The surface covered by this binder ran across neighboring helices of a bacterial four-helix bundle protein and continued onto its C-terminal tail, mixing hydrophobic patches with charged side chains. The binder was a three-helix minibinder of 70 residues.

Target sequence: MFVRLVYKFEKLEVWKLALDYLERVYEYSGALPEDEKFNLVSQWRRAATSVCLNIAEGSSGGSDKVQRRFLGIALRSLIETVAILKIVEKRKMLPADRLNEMYRDSQTLAKKLYAFKTYLENKDGSFREPEAEYDSNWLIDWHDESE

Starting binder: GKLILSDDPDEAEDEAKVILHRLPKIDGDAEILEKAKEIIEQIIADPKLSDDTKEDAALLYGIVAIEQSQ

Here is the predicted structure of the unmutated complex.
Amino acid sequence: MFVRLVYKFEKLEVWKLALDYLERVYEYSGALPEDEKFNLVSQWRRAATSVCLNIAEGSSGGSDKVQRRFLGIALRSLIETVAILKIVEKRKMLPADRLNEMYRDSQTLAKKLYAFKTYLENKDGSFREPEAEYDSNWLIDWHDESE
Amino acid sequence: GKLILSDDPDEAEDEAKVILHRLPKIDGDAEILEKAKEIIEQIIADPKLSDDTKEDAALLYGIVAIEQSQ
Repeated sequence: MFVRLVYKFEKLEVWKLALDYLERVYEYSGALPEDEKFNLVSQWRRAATSVCLNIAEGSSGGSDKVQRRFLGIALRSLIETVAILKIVEKRKMLPADRLNEMYRDSQTLAKKLYAFKTYLENKDGSFREPEAEYDSNWLIDWHDESE
Repeated sequence: GKLILSDDPDEAEDEAKVILHRLPKIDGDAEILEKAKEIIEQIIADPKLSDDTKEDAALLYGIVAIEQSQ
């Protein structure tokens, strides 16, 4: 019997969260009407699986730039799962407590994926964050500008 | 919100990148989130900015839209 090696992506928080999210998608999509089996169920599971697979692929690519690209693809797939949640909600195919759980989990995962992507931008020198409060406050007028 | 970027494309690119790194850290109510979307839209529309920056802006737009649905 050989000891199984642990891949680098298996240690990532975003991988663990994405895998838990995918498990929830499988569980809740199983409650959708039978006539959605080859429609919403299939599309929802495909999109959620794509999140996981792109996180894993990015981790194995060898460069931070490649990893950033795959994290972008994972984020787009996650947004697709939210669009499917909106359709499921509109058609009243799942109860509100399950929908709200999925929305919360998608928010958490989306923010962590984006944060990881921006972290890699800093790390590889594509972007250097300036000192806090140096010049970002004047780049955006947060007041309501009607004229 | 109104986006104010340098007329120089290289400086505008750096400024937009700062904004895209800092916007996700802003914790806000529905009004703040709507203003964030307005800023992101202006980044997407600015002809001085690179396609890579606009792709990041589009991703962030989606993230903000997820947050608003709660």

Every structure and outcome here came from computation, and none from an assay. Each variant was made by editing the best binder so far, the incumbent, and was compared with it.

The first variant combined H21M and R22A in binder helix 1. His21 had touched target Thr118 and Phe127 and hydrogen-bonded to Glu121, while Arg22 had paired with target Glu129. The predicted effect on binding was unfavorable. No reliable pose emerged, perhaps because two polar links were removed together.

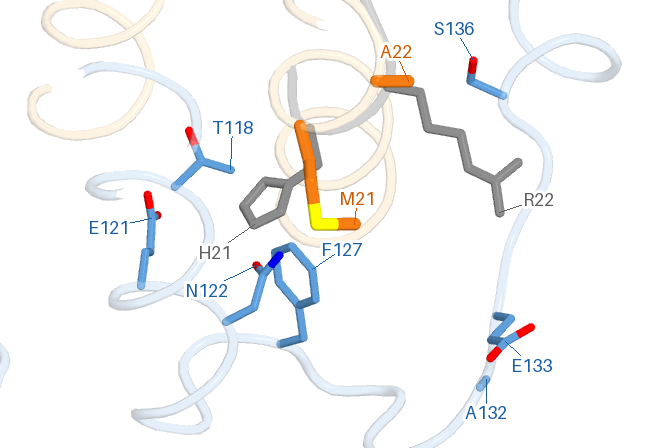
H21M and R22A near target Thr118, Glu121, Phe127 and Ser136, with old side chains gray, new ones orange and target residues blue. Here and below, any dashes link polar atoms that lie close in one sampled model; only those that persist from model to model count as bonds in the text.

Next came H21R, A36Q, E67Q and S69A. Besides the His21 contacts, these involved a salt bridge from binder Glu67 to target Lys111 and glancing contacts at positions 36 and 69. Under these edits, predicted affinity moved downward. The model could not place the binder with confidence, and no single edit could be blamed.

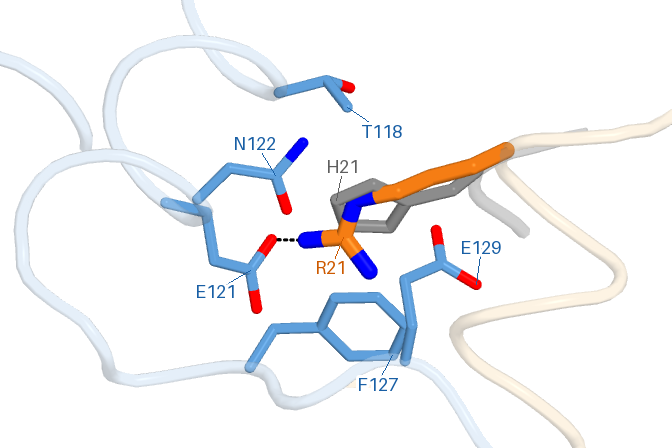
H21R beside target Thr118, Glu121, Phe127 and Glu129.

Consider L3Y, I19N and E67N. Binder Leu3 had grazed target Leu139, Ile19 had rested on Leu139 and Ile140, and Glu67 had paired with Lys111. Relative to the incumbent, predicted affinity was lowered. The pose was uncertain, though a polar asparagine plausibly made a poor partner for two greasy tail residues.

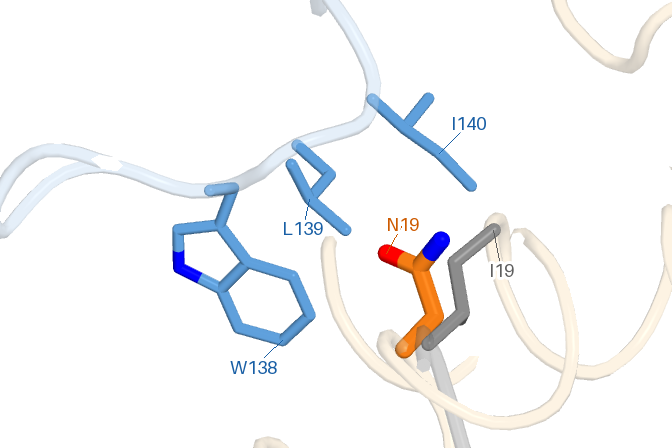
I19N beside target Trp138, Leu139 and Ile140.

K25E reversed a charge that had paired with target Glu129, and I63E replaced a helix 3 side chain lying against target Leu75, Ala110 and Tyr114. The pair was computed to be unfavorable, with no dependable pose. Either acid may have been costly, one facing a like charge and the other a hydrophobic patch.

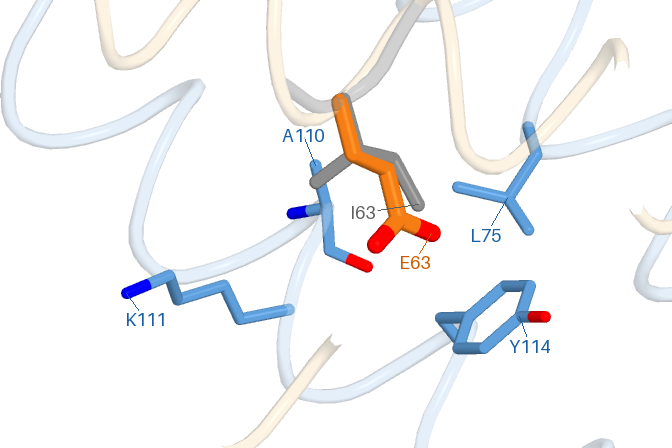
I63E, overlaid on the incumbent's pose, near target Leu75, Ala110, Lys111 and Tyr114.

I4N and P24N followed. Binder Ile4 had shared a backbone hydrogen bond with target Leu139, and Pro24 had leaned on Tyr114. With both edits, predicted affinity moved upward, and this variant became the incumbent. Asn4 kept the backbone bond and added packing on Leu139. Asn24 stayed against Tyr114 and hydrogen-bonded to the backbone of target Lys111, a residue that binder Ile26 now bonded to as well. These gains may have outweighed polar contacts lost at binder positions 20 to 22, although neither edit was tested alone.

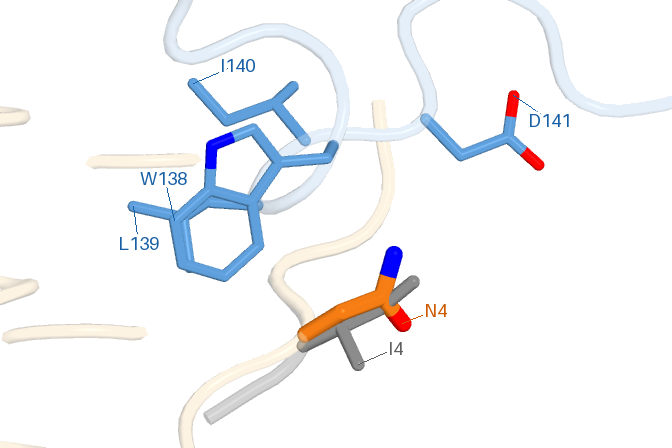
I4N beside target Leu139, Ile140 and Asp141.

Take K17R, K25R, E55V and D56N. The binder lysines had contacted target Ser126, Phe127 and Glu129, Glu55 had brushed Arg76, and Asp56 had met Tyr114 and paired with Lys117. Predicted affinity was greatly lowered, and no trustworthy pose remained. The lysine edits preserved charge, so suspicion fell on removing two acids opposite a basic part of the target.

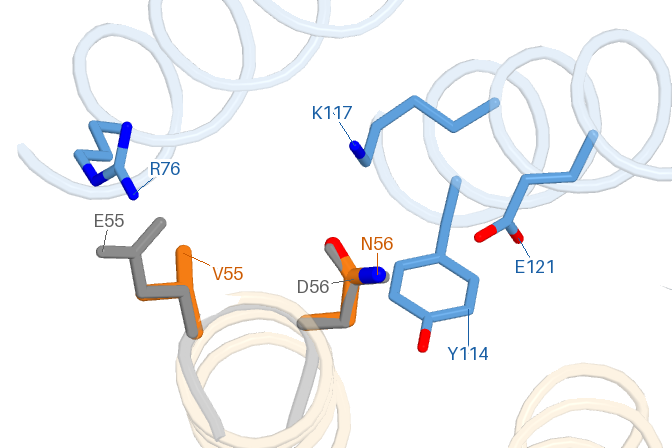
D56N and E55V, overlaid on the incumbent's pose, near target Arg76, Tyr114, Lys117 and Glu121.

Another variant joined E13D, H21R and E31P. Of the old residues, only His21 had steady contacts, with target Thr118, Phe127 and Glu129. The set was predicted to be favorable and was carried forward. The pose shifted, and the binder's N-terminal backbone bonds to the tail were lost. Arg21 retained the packing, formed salt bridges with target Glu121 and Glu129, and hydrogen-bonded to Thr118 and Asn122. A long cation seemed suited to this acidic site, yet H21R had also appeared in a losing variant, so its companions mattered.

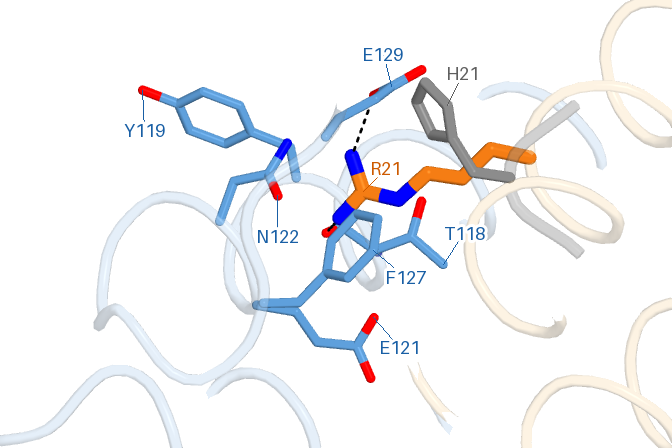
H21R among target Thr118, Glu121, Asn122, Phe127 and Glu129.

Then came D10E, I32E, G62R and A65E. Binder Ile32 had touched target Leu139, Gly62 had scarcely reached Ile79, and the others had no stable contact. Under these edits, modelled affinity moved upward, giving a new incumbent. The pose shifted again: Glu32 was clear of the target, Arg62 lay against Ile79, and binder Lys2 and Asn4 regained their backbone bonds to target Asp141 and Leu139. Filling the space beside Ile79 and reattaching the tail could both have helped.

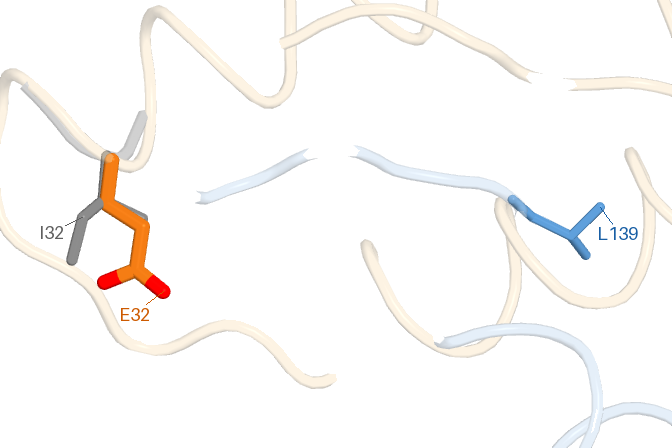
I32E near target Leu139.

Consider N4I, N24V, R62P and S69A. The old residues had engaged, in order, target Leu139, Lys111 with Tyr114, Ile79, and Lys86. Against the incumbent, predicted affinity was sharply lowered, and the binder found no convincing placement. Valine and alanine lack side-chain hydrogen bonds, and proline may have distorted helix 3, leaving several possible causes.

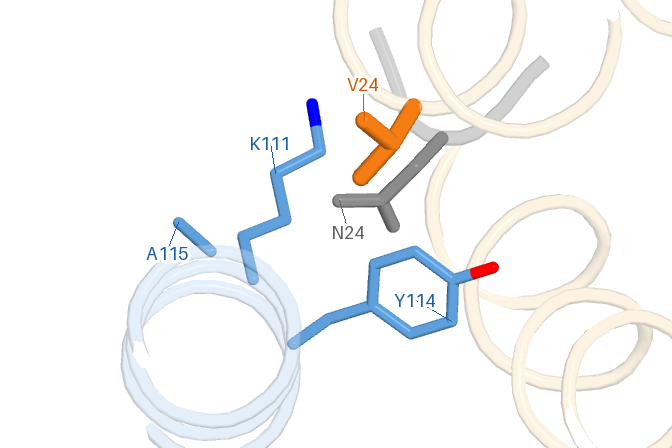
N24V beside target Lys111, Tyr114 and Ala115.

E38S, in helix 2, and L49I, in a loop, changed binder residues with no lasting target contact. The predicted effect was essentially nil, and the incumbent stayed. Neither new side chain engaged the target, which probably explained the tolerance.

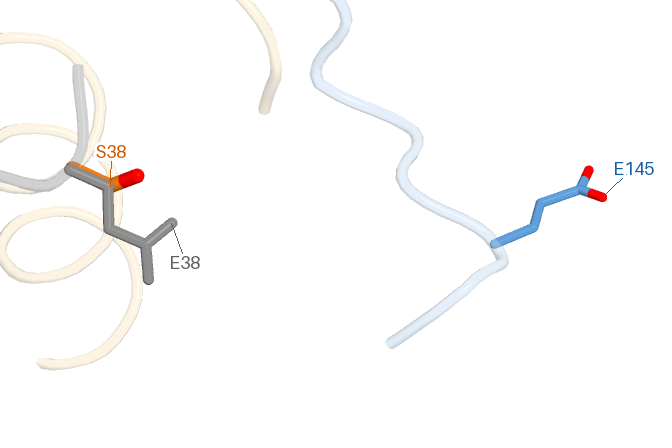
E38S near target Glu145.

E38S returned with A36M and A58R, again at positions lacking steady contact. Under this trio, predicted affinity moved upward, and all three were kept. The new side chains made no steady contact either, but binder Asp27 gained a salt bridge to target Lys111 and Ile39 packed against Trp142. The benefit may have been indirect, and the contacts did not reveal its source.

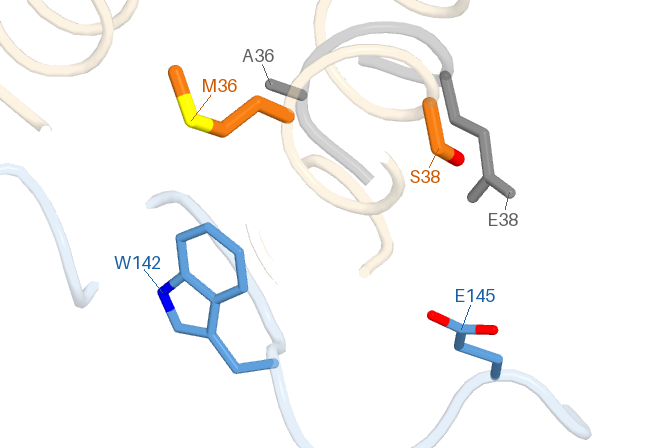
E38S and A36M near target Trp142 and Glu145.

Now take R22L, L60R and I66M. Binder Arg22 by then only skimmed the tail, whereas Leu60 sat on target Tyr114 and Ile66 on Val82 and Gln107. Predicted affinity was lowered by a wide margin, with no secure pose. Putting a charge in place of Leu60 was a plausible cause, though the other edits could have contributed.

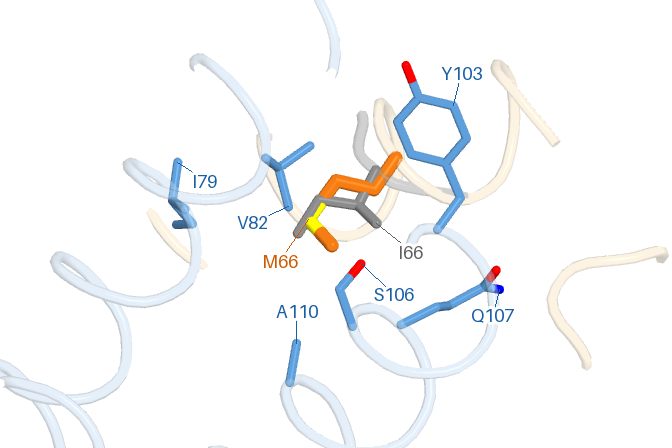
I66M near target Ile79, Val82, Tyr103 and Gln107.

N4V, R21H and N24L altered the binder residues holding target Leu139, the site around Phe127 and Glu129, and Lys111, respectively. Together they were predicted to be strongly unfavorable. Val4 lost steady contact, and His21 kept only Thr118. Leu24 packed against target Lys111, Tyr114 and Ala115, but the hydrogen bonds to Lys111 from binder positions 24 and 26 disappeared. Extra hydrophobic contact apparently did not make up for the combined losses.

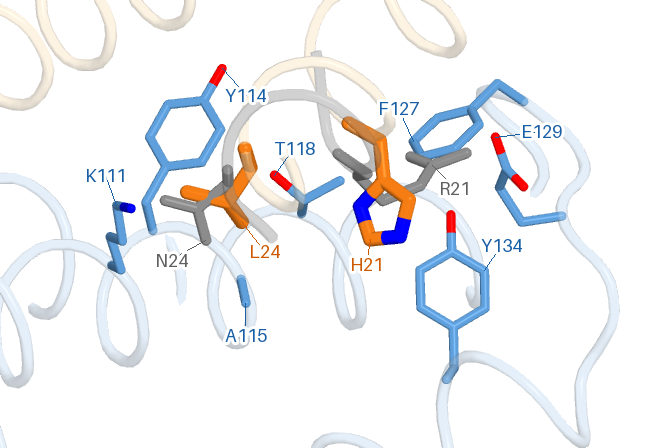
R21H and N24L near target Lys111, Tyr114, Thr118, Phe127 and Glu129.

R62H and I66G both lay in helix 3, where Arg62 had covered target Ile79 and Ile66 had covered Val82 and Gln107. Under the pair, computed affinity moved steeply downward. His62 still reached Ile79, but Gly66 left Val82 and hardly met Gln107, and binder Glu67 lost its hydrogen bond there. Glycine was the likelier cause, since it removes packing and tends to destabilize helices.

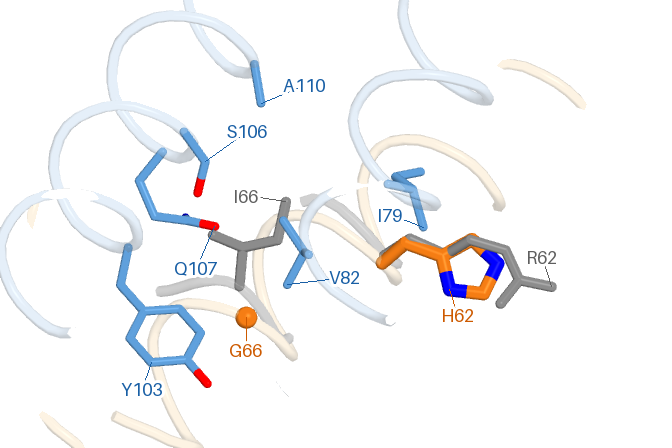
I66G and R62H near target Ile79, Val82, Tyr103 and Gln107.

Consider K2R, L3Y, N4D and D56R. The first three positions had lain along target Leu139 to Asp141, while binder Asp56 had paired with both Arg68 and Lys117. Relative to the incumbent, predicted affinity was much lowered. The pose was unresolved, but arginine at 56 would presumably have been repelled by those two basic residues.

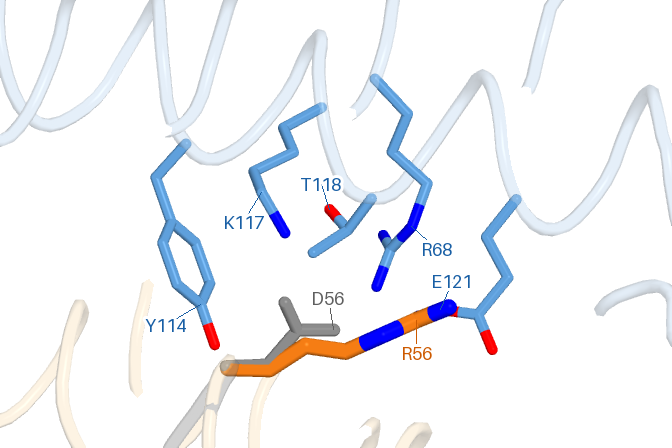
D56R, overlaid on the incumbent's pose, near target Arg68, Tyr114, Lys117 and Glu121.

R21I, I26A and E67A came next. Binder Arg21 had touched target Thr118 and Phe127 and paired with Glu129, Ile26 had bonded to Lys111 through its backbone, and Glu67 had hydrogen-bonded to Gln107. There was no appreciable predicted effect, so the incumbent remained. Ile21 preserved the packing, Ala26 the backbone bond, and Ala67 a contact with Gln107. The charges at 21 and 67 therefore seemed dispensable in this background.

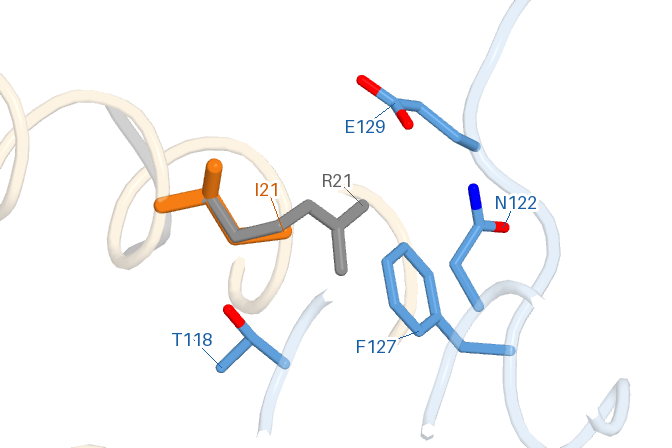
R21I beside target Thr118, Phe127 and Glu129.

K17F, D56N and L59Q replaced a binder lysine paired with target Glu121, the aspartate bridging Arg68 and Lys117, and a leucine nestled against Leu75, Tyr114 and Lys117. Under these edits, predicted affinity moved far downward, and no credible pose was found. Losing the acid at 56 again accompanied a large drop, although a polar glutamine on the hydrophobic patch could also have been responsible.

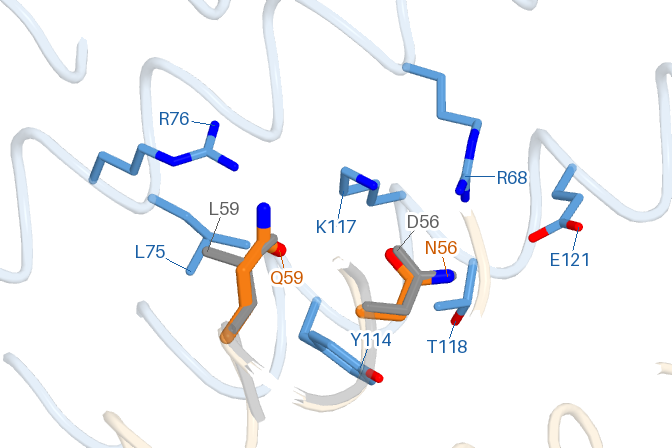
D56N and L59Q, overlaid on the incumbent's pose, near target Arg68, Leu75, Tyr114 and Lys117.

Take N24T, I26T, I39V and I63V. Binder Asn24 and Ile26 had bonded to target Lys111, Ile39 had rested on Ile140 and Trp142, and Ile63 on Ala110 and Tyr114. Predicted affinity was lowered substantially. Both threonines lost the Lys111 bonds. Val39 kept its partners, while Val63 left Tyr114 and touched Leu75, Ala110 and Lys111. Since alanine had been tolerated at 26, the loss of Asn24 or the shorter side chain at 63 seemed a likelier cause, though β-branched threonine at 26 was not excluded.

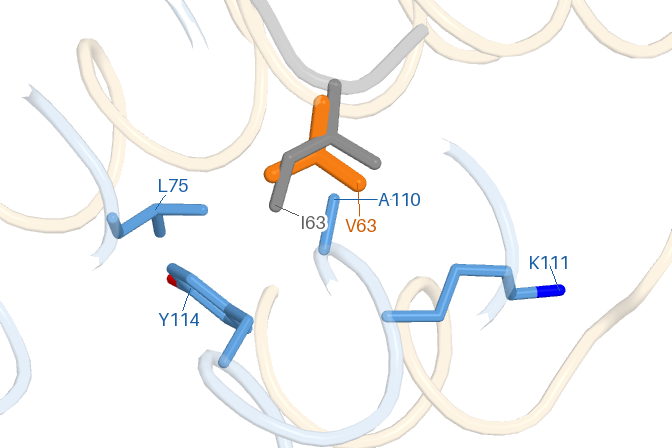
I63V among target Leu75, Ala110, Lys111 and Tyr114.

The best design overall was the variant that added A36M, E38S and A58R. It also carried I4N, D10E, E13D, H21R, P24N, E31P, I32E, G62R and A65E. Its interface was modelled with confidence, and it was predicted to bind far better than the starting binder.

Final binder: GKLNLSDDPEEADDEAKVILRRLNKIDGDAPELEKMKSIIEQIIADPKLSDDTKEDARLLYRIVEIEQSQ

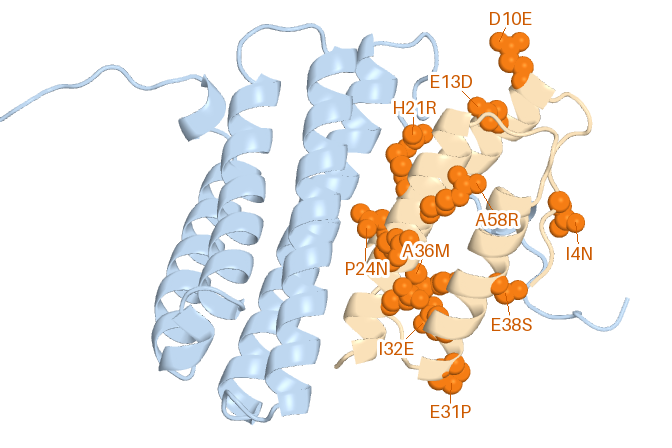
The final complex, with the target pale blue, the binder pale orange and side chains that differ from the start as orange spheres.

Because edits always came in groups, the lessons for single positions remained inferences. The predictions favored a hydrophobic face on binder helix 3, with Leu59, Leu60 and Ile63 around target Tyr114 and Ile66 on Val82, plus a side chain at 62 able to reach Ile79. They favored an acid at 56 opposite target Arg68 and Lys117, and asparagine at 24 to bond to the Lys111 backbone. Binder position 21 called for packing on target Thr118 and Phe127, which arginine or isoleucine supplied. The target's tail was best held by backbone bonds from binder Lys2 and Asn4, with Ile19 and Ile39 covering target Leu139, Ile140 and Trp142.

The predictions argued against charged, polar or smaller residues on the hydrophobic face of helix 3, glycine or proline within that helix, loss of the acid at 56, and valine, leucine or threonine at 24.